Researcher: The target is a SnoaL-like domain-containing protein: MSKAENIALARRLYESGASPEVTAKVMAADIVWDITPGFPKGGLYYGYESTVKDFFGQFMPLFASWGSEAQEYYADDENHVFVVGVYHGVTKDGKKVDVRFMHLWTVRDGQLAALKQTADSYVVQHAIGN

The starting binder is a nanobody, numbered sequentially along its chain: QVQLVESGGALVQPGGSLRLSCAASGFIFLTRAMRWYRQAPGKEREWVAGIFRMFGFTSYEDSVEGRFTISRDDARNTVYLQMNSLKPEDTAVYYCTKTAYGKRDREEEEYWGQGTQVTVSS

A model of the two together, with the target as the first chain:
Amino acid sequence: MSKAENIALARRLYESGASPEVTAKVMAADIVWDITPGFPKGGLYYGYESTVKDFFGQFMPLFASWGSEAQEYYADDENHVFVVGVYHGVTKDGKKVDVRFMHLWTVRDGQLAALKQTADSYVVQHAIGN
Amino acid sequence: QVQLVESGGALVQPGGSLRLSCAASGFIFLTRAMRWYRQAPGKEREWVAGIFRMFGFTSYEDSVEGRFTISRDDARNTVYLQMNSLKPEDTAVYYCTKTAYGKRDREEEEYWGQGTQVTVSS
């Protein structure tokens, strides 16, 4: 796929707000979800089902609101998309969290096959009382 | 112009159920997380429930978890709050709100509708 097609694939994910309809189509069934260790529920998750159930199922209940605003997209000549953006979160007791993230996506066969993520984890952990 | 119209509030006995609706217009509903808040007389407005775009997850304030269910109907641009096992402490005006997908929100500057009154009493 071209750089533009790889970027469009990643952009579709963010612009949908990672809706279940879009994620089921654009994320590979065997996706590797690599969340920086310091982030809440950080670690490696293997497969779409485990990513949703084991990472997001434990992460999302920490917040009243959470979303990813993609701001900058870059692609290499191979199969990577690098996204710079900001997480916007609100905890259940009303604390606002705005932290920069960096997402490195690997594209394979027209799908997102891997994410390597990093973000300012101190701000997020502190907001949820850790 | 954004419009959020809450409905379905009523007087109900303790232990009863209600389904609130929030009809949304004037923005792209599919891209927005939606939230319910409530405000009892003399109290601050407080968050009750949220439905995220992200994988369709939901989240609840501790005192309503297991009793209330938030859902959305994207075809009708509508958010619902199913309230079961209602208690007198659930008495409040209920409001829905939206959040910008991927955008910093200022909750004091969020758009708010008129709300719908829920009263739980004998």

How does it sit?

Modeller: Every structure and binding effect here is computed rather than measured. CDR2 supplies a hydrophobic cluster: F55 lies against target T23, M27, Y48, V52 and F56, while F52, M54 and F57 gather around target M60. The backbones of M54 and F55 hydrogen-bond to target G17 and A18, respectively, and R53 forms a salt bridge with target E21. In CDR3, Y101 hydrogen-bonds to the target backbone at Y14 and S68.

Researcher: The first trial swaps in M54H, S59I and R106D. M54 packs against target F56, M60 and W66, S59 in CDR2 bonds to the target F63 backbone, and R106 in CDR3 has no lasting partner. What happens?

Modeller: Predicted binding is reduced, so the start remains the parent sequence. No reliable pose emerges, though polar histidine may suit methionine's greasy surroundings poorly.

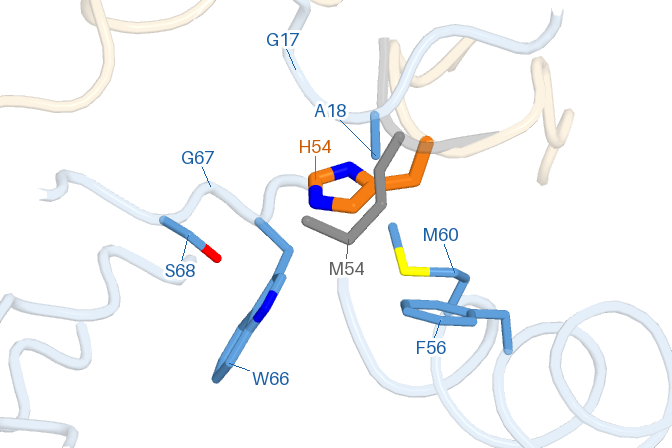
M54H near target F56, M60 and W66, with the old side chain gray, the new one orange and target residues blue. Only one of the repeated predictions is pictured each time, with dashes for its possible hydrogen bonds; the description keeps to bonds found in a majority of the models.

Researcher: What about F57V with E108Y? F57 touches target V52, F56, G57 and M60, while E108 in CDR3 makes no steady contact.

Modeller: The pair is far superior by the score and becomes the parent sequence. V57 keeps target F56 and M60, and Y108 reaches target V90. The pose shifts, bringing CDR1 against target S65 and G67 and breaking R53's salt bridge. The smaller valine may allow this reseating, but neither swap is isolated.

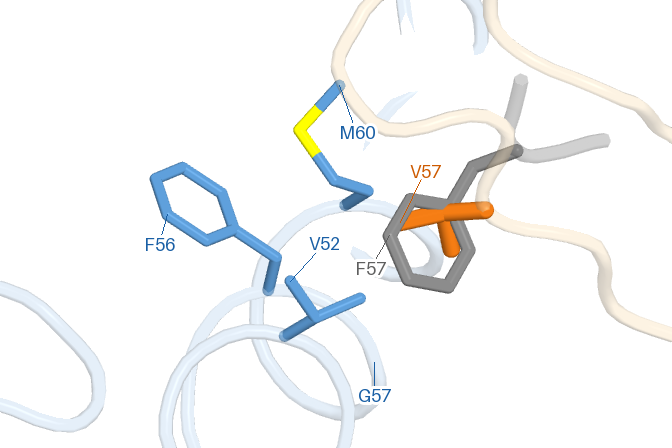
F57V beside target V52, F56, G57 and M60.

Researcher: R35 in CDR1 now hydrogen-bonds to the target A64 backbone, and Y108 rests on target V90. How do R35M and Y108E fare?

Modeller: They are computed to be strongly unfavorable. M35 touches target A64 and S65 without the hydrogen bond, and E108 loses hold of the target. Either loss could matter.

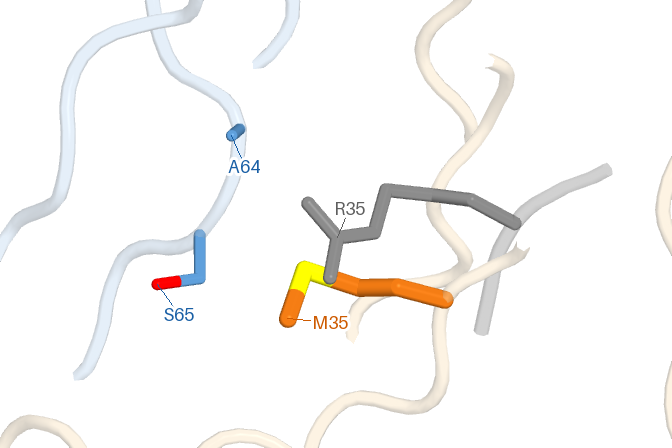
R35M beside target A64 and S65.

Researcher: Suppose that arginine changes through R35L, alongside T99Q in CDR3, where threonine touches target S65?

Modeller: This design is predicted to bind much worse. Q99 adds a bond to the target W66 backbone, but L35 only grazes target A64. Leucine cannot replace arginine's hydrogen bond, which may be why neighboring CDR1 contacts also go.

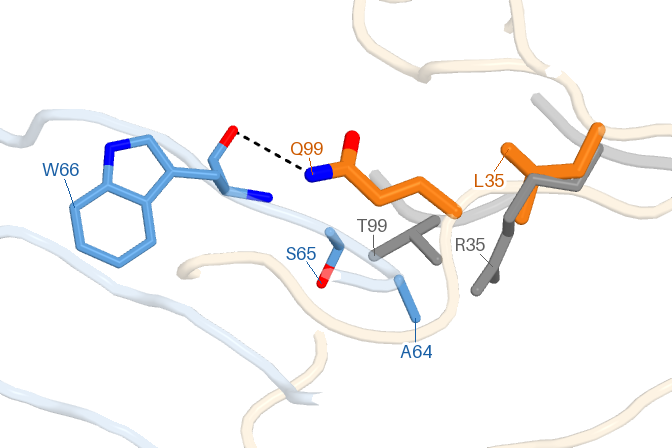
T99Q and R35L with target A64, S65 and W66.

Researcher: And A33Y with R106L? A33 in CDR1 sits against target S65, and R106 is still unengaged.

Modeller: The result is inferior by the score. Y33 meets target A64 and L106 brushes target K96, while binder F52 loses target A64 and S65. The bulky tyrosine probably crowds a close fit.

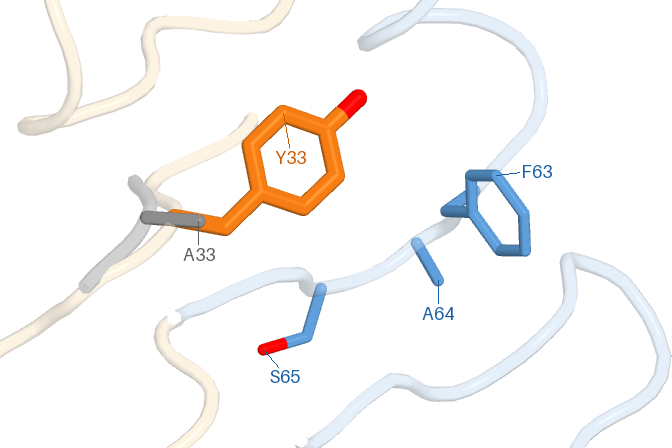
A33Y near target F63, A64 and S65.

Researcher: L30 in CDR1 lightly touches target E15, and Y101 now only skims target G67 and S68. What do L30F and Y101L do?

Modeller: They reduce predicted binding. Neither new side chain finds a stable partner, and binder R32, A33 and M54 lose contacts at target S65 or G67, suggesting a looser fit along that strand.

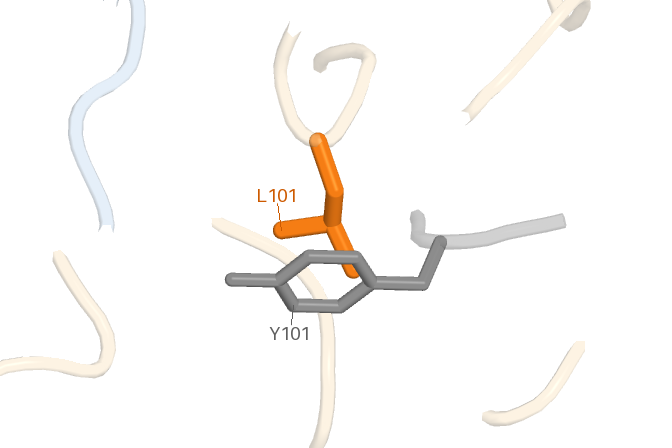
Y101L, with the old binder laid onto the new pose.

Researcher: What if that same tyrosine takes the swap Y101F, together with D105T at a CDR3 position without steady contact?

Modeller: Predicted binding is greatly improved, and both enter the parent sequence. F101 packs against target H88, while Y108 gains target H88 and a bond to the target G89 backbone. T105 stays free. Shedding the hydroxyl may let CDR3 settle, though removing a negative charge could contribute.

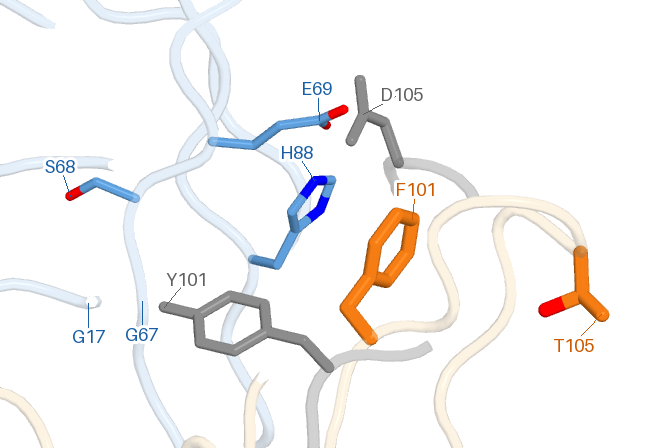
Y101F and D105T with target G67, S68, E69 and H88.

Researcher: Next come R32H, R53T and T99I. R32 in CDR1 touches target G67, R53 touches target G17 and S19, and T99 hydrogen-bonds to target S65.

Modeller: The trio is computed to be favorable and is carried forward. H32 adds target W66, T53 keeps the same partners, and I99 packs against target A64 and S65. Closer packing along the strand may outweigh a lost salt bridge between binder R72 and target E21.

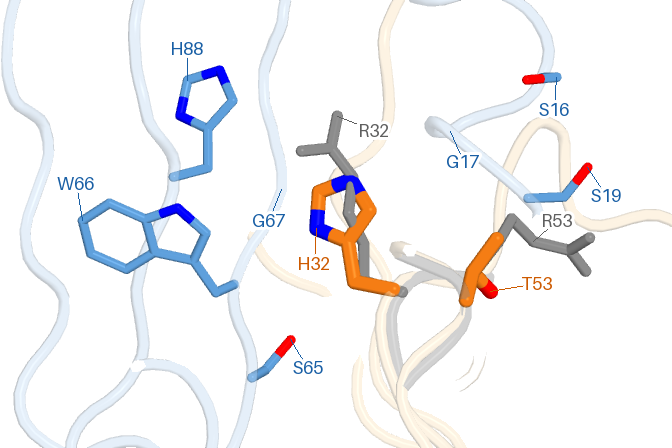
R53T and R32H with target G17, S19, W66 and G67.

Researcher: How about G56V and F101H? G56 in CDR2 just reaches target P20, and F101 leans on target H88.

Modeller: That pair is far inferior by the score, with no dependable pose to explain why. Valine might strain a loop that needs glycine's flexibility, or histidine might be too polar at 101.

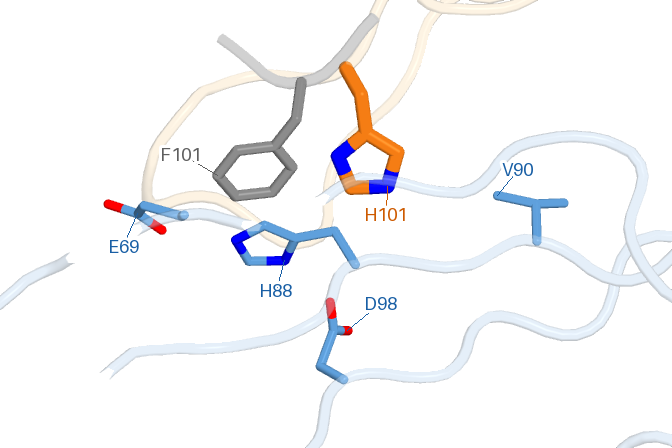
F101H near target E69, H88, V90 and D98.

Researcher: Consider F52D, S59D and Y108F. F52 covers target M60, A64 and S65, and S59 touches target P61. Y108 packs against target H88, V90, K96 and D98, with hydrogen bonds to target G89, V97 and D98.

Modeller: Predicted binding is sharply reduced. D59 gains a salt bridge with target K92, but D52 hardly reaches target M60, and F108 moves to target S65 as the pose changes. Putting a charge into the hydrophobic cluster is a plausible cause.

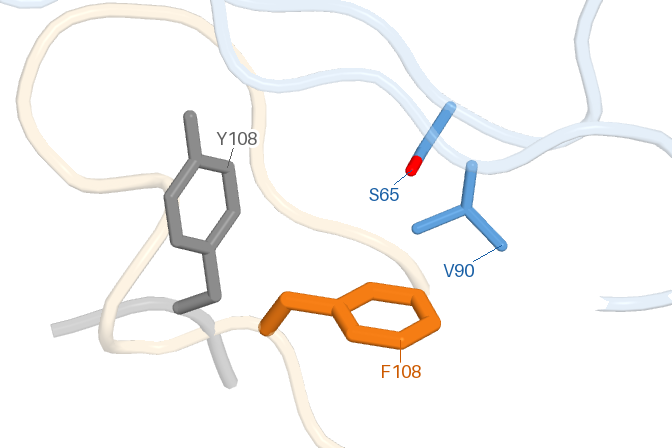
Y108F with target S65 and V90, the old binder laid onto the new pose.

Researcher: What of A33Y with F55L? A33 touches target S65, and F55 nestles among target T23, M27, W33, Y48, V52 and F56.

Modeller: They are computed to be highly unfavorable, and the binder cannot be placed with confidence. Leucine may underfill the pocket, but A33Y also appears in an earlier losing trial, so the blame is uncertain.

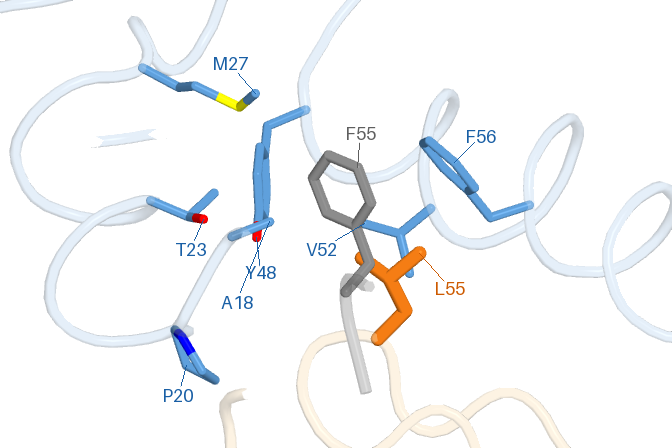
F55L among target T23, M27, Y48, V52 and F56.

Researcher: And R35K with I99T? R35 bonds to the target A64 backbone, and I99 covers target A64 and S65.

Modeller: The variant is predicted to bind worse. K35 scarcely meets target A64, and T99 retains only target S65. Positive charge alone apparently does not reproduce arginine's contact, though the lost isoleucine packing may also count.

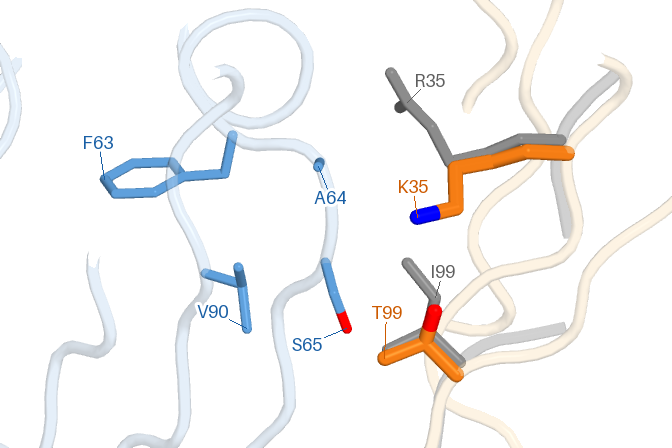
I99T and R35K near target F63, A64, S65 and V90.

Researcher: L30 now rests on target G17, and Y108 has its network around target H88 and D98. What follows from L30R and Y108I?

Modeller: Predicted binding is essentially unchanged, and the parent sequence stays. R30 bonds to the target E15 backbone. I108 keeps target H88, V90 and K96, bonding to the last through its own backbone. These and other new contacts may offset tyrosine's lost hydrogen bonds.

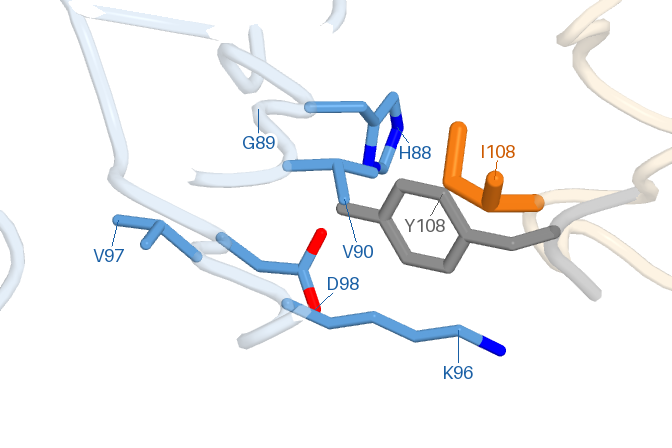
Y108I beside target H88, V90, K96 and D98.

Researcher: What about L30K and V57K, where leucine touches target G17 and valine touches target F56 and M60?

Modeller: The design is much inferior by the score. K30 has no stable partner. K57 reaches the target V52 backbone, but the pose moves and binder H32 and A33 lose their strand contacts. As with the original phenylalanine, a large residue at 57 may hold CDR1 away.

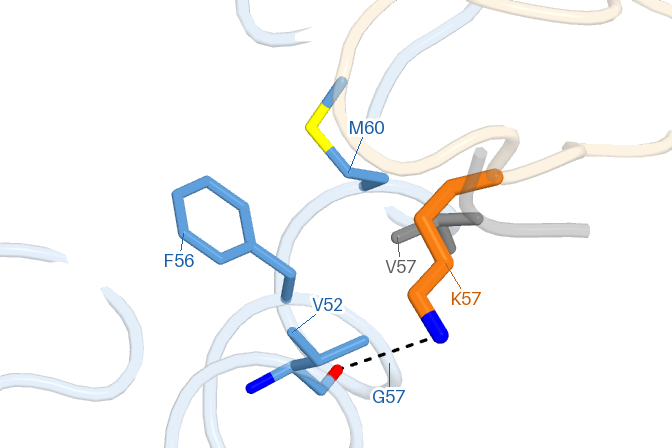
V57K with target V52, F56, G57 and M60.

Researcher: Take R35V, F55M and Y108Q, which change the residues at target A64, the pocket by target Y48, and the patch around target V90.

Modeller: Predicted binding is greatly reduced. There is no trustworthy pose to interpret, although disturbing three anchoring sites together could account for it.

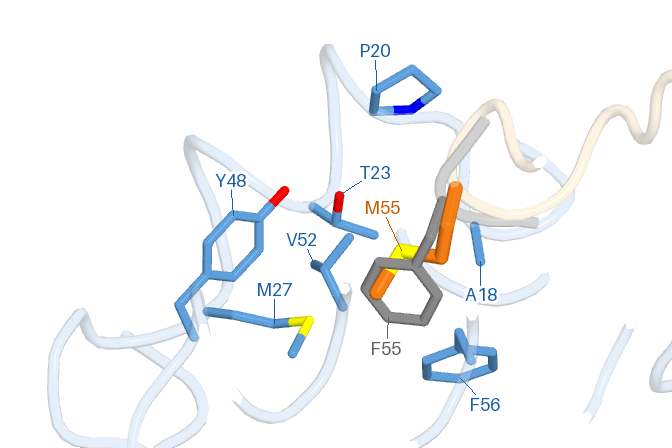
F55M among target A18, T23, M27, Y48 and F56.

Researcher: And F55M with I99H and R106N? F55 fills its pocket, I99 touches target A64 and S65, and R106 now forms a salt bridge with target E69.

Modeller: This combination is predicted to bind far worse. M55 keeps the backbone bond to target A18 but misses target W33 and Y48, suggesting a ring fills the pocket better. H99 also loses target A64 and N106 loses the salt bridge, so the cost may be shared.

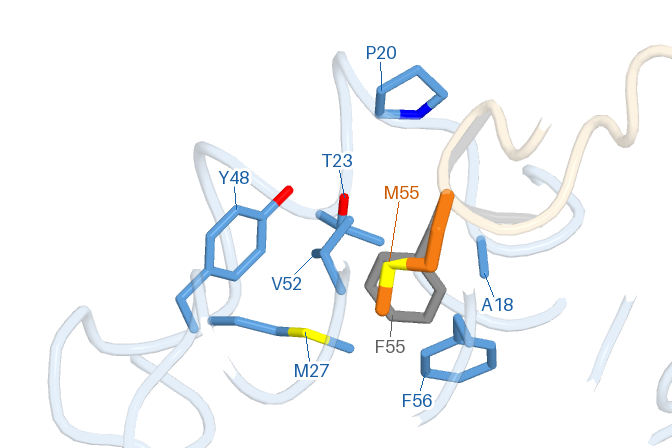
F55M beside target A18, M27, Y48 and V52.

Researcher: How do A33G and Y108F fare? A33 touches target S65, and Y108 hydrogen-bonds to target G89, V97 and D98.

Modeller: They are computed to be unfavorable. G33 loses its contact, and F108 stays on the same patch without those bonds. The missing methyl, the missing hydroxyl or both could be responsible.

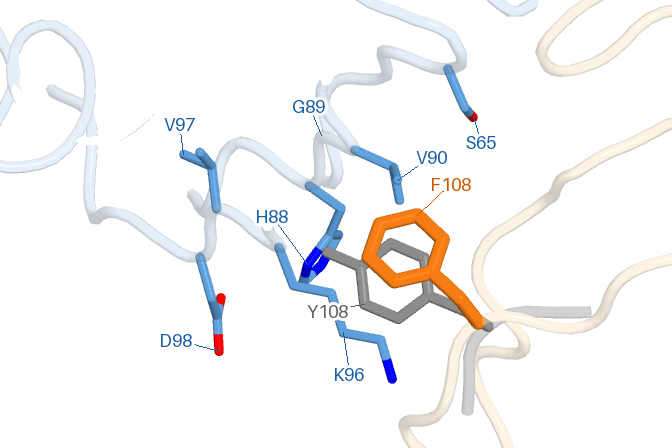
Y108F with target H88, G89, V90, K96 and D98.

Researcher: What about A33N and S59L, at the contacts with target S65 and P61, respectively?

Modeller: Predicted binding is reduced. Both keep their partners and N33 adds a bond to the target A64 backbone, yet L30 loses target G17 and H32 loses target W66. Even modest extra bulk at 33 may displace CDR1.

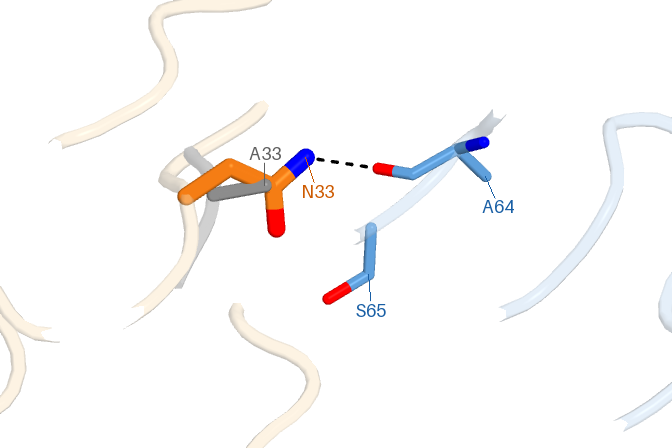
A33N beside target A64 and S65.

Researcher: Which design is best overall?

Modeller: The one carrying R32H, R53T, F57V, T99I, Y101F, D105T and E108Y. It is predicted to bind far better than the start, with a confidently modelled interface: QVQLVESGGALVQPGGSLRLSCAASGFIFLTHAMRWYRQAPGKEREWVAGIFTMFGVTSYEDSVEGRFTISRDDARNTVYLQMNSLKPEDTAVYYCTKIAFGKRTREYEEYWGQGTQVTVSS

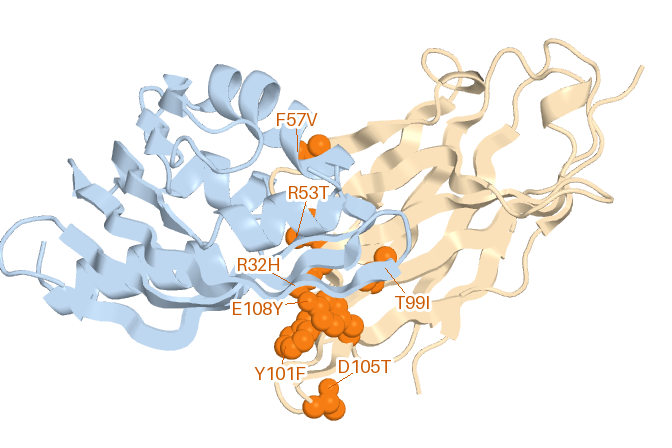
The final complex, with the target pale blue, the binder pale orange and side chains that differ from the start as orange spheres.

Researcher: So what does this target want from a binder?

Modeller: The predictions favor covering three areas, though swaps come in groups and individual preferences are inferred. In CDR2, they favor aromatic F55 in the pocket lined by target W33 and Y48, with hydrophobic F52, M54 and compact V57 around target M60. Along the target strand from A64 to G67, they favor hydrogen-bonding R35, small A33, and packing from H32 and I99. Around target H88 and V90, they favor nonpolar F101 and a residue at 108 that both packs and hydrogen-bonds: tyrosine does this, and isoleucine is tolerated alongside L30R.

They argue against charge at binder position 52, large side chains at 57, either enlarging or removing the methyl at 33, and replacing R35 or F55. A new hydrogen bond or salt bridge is unlikely to pay if CDR1 loses its seat on the target strand.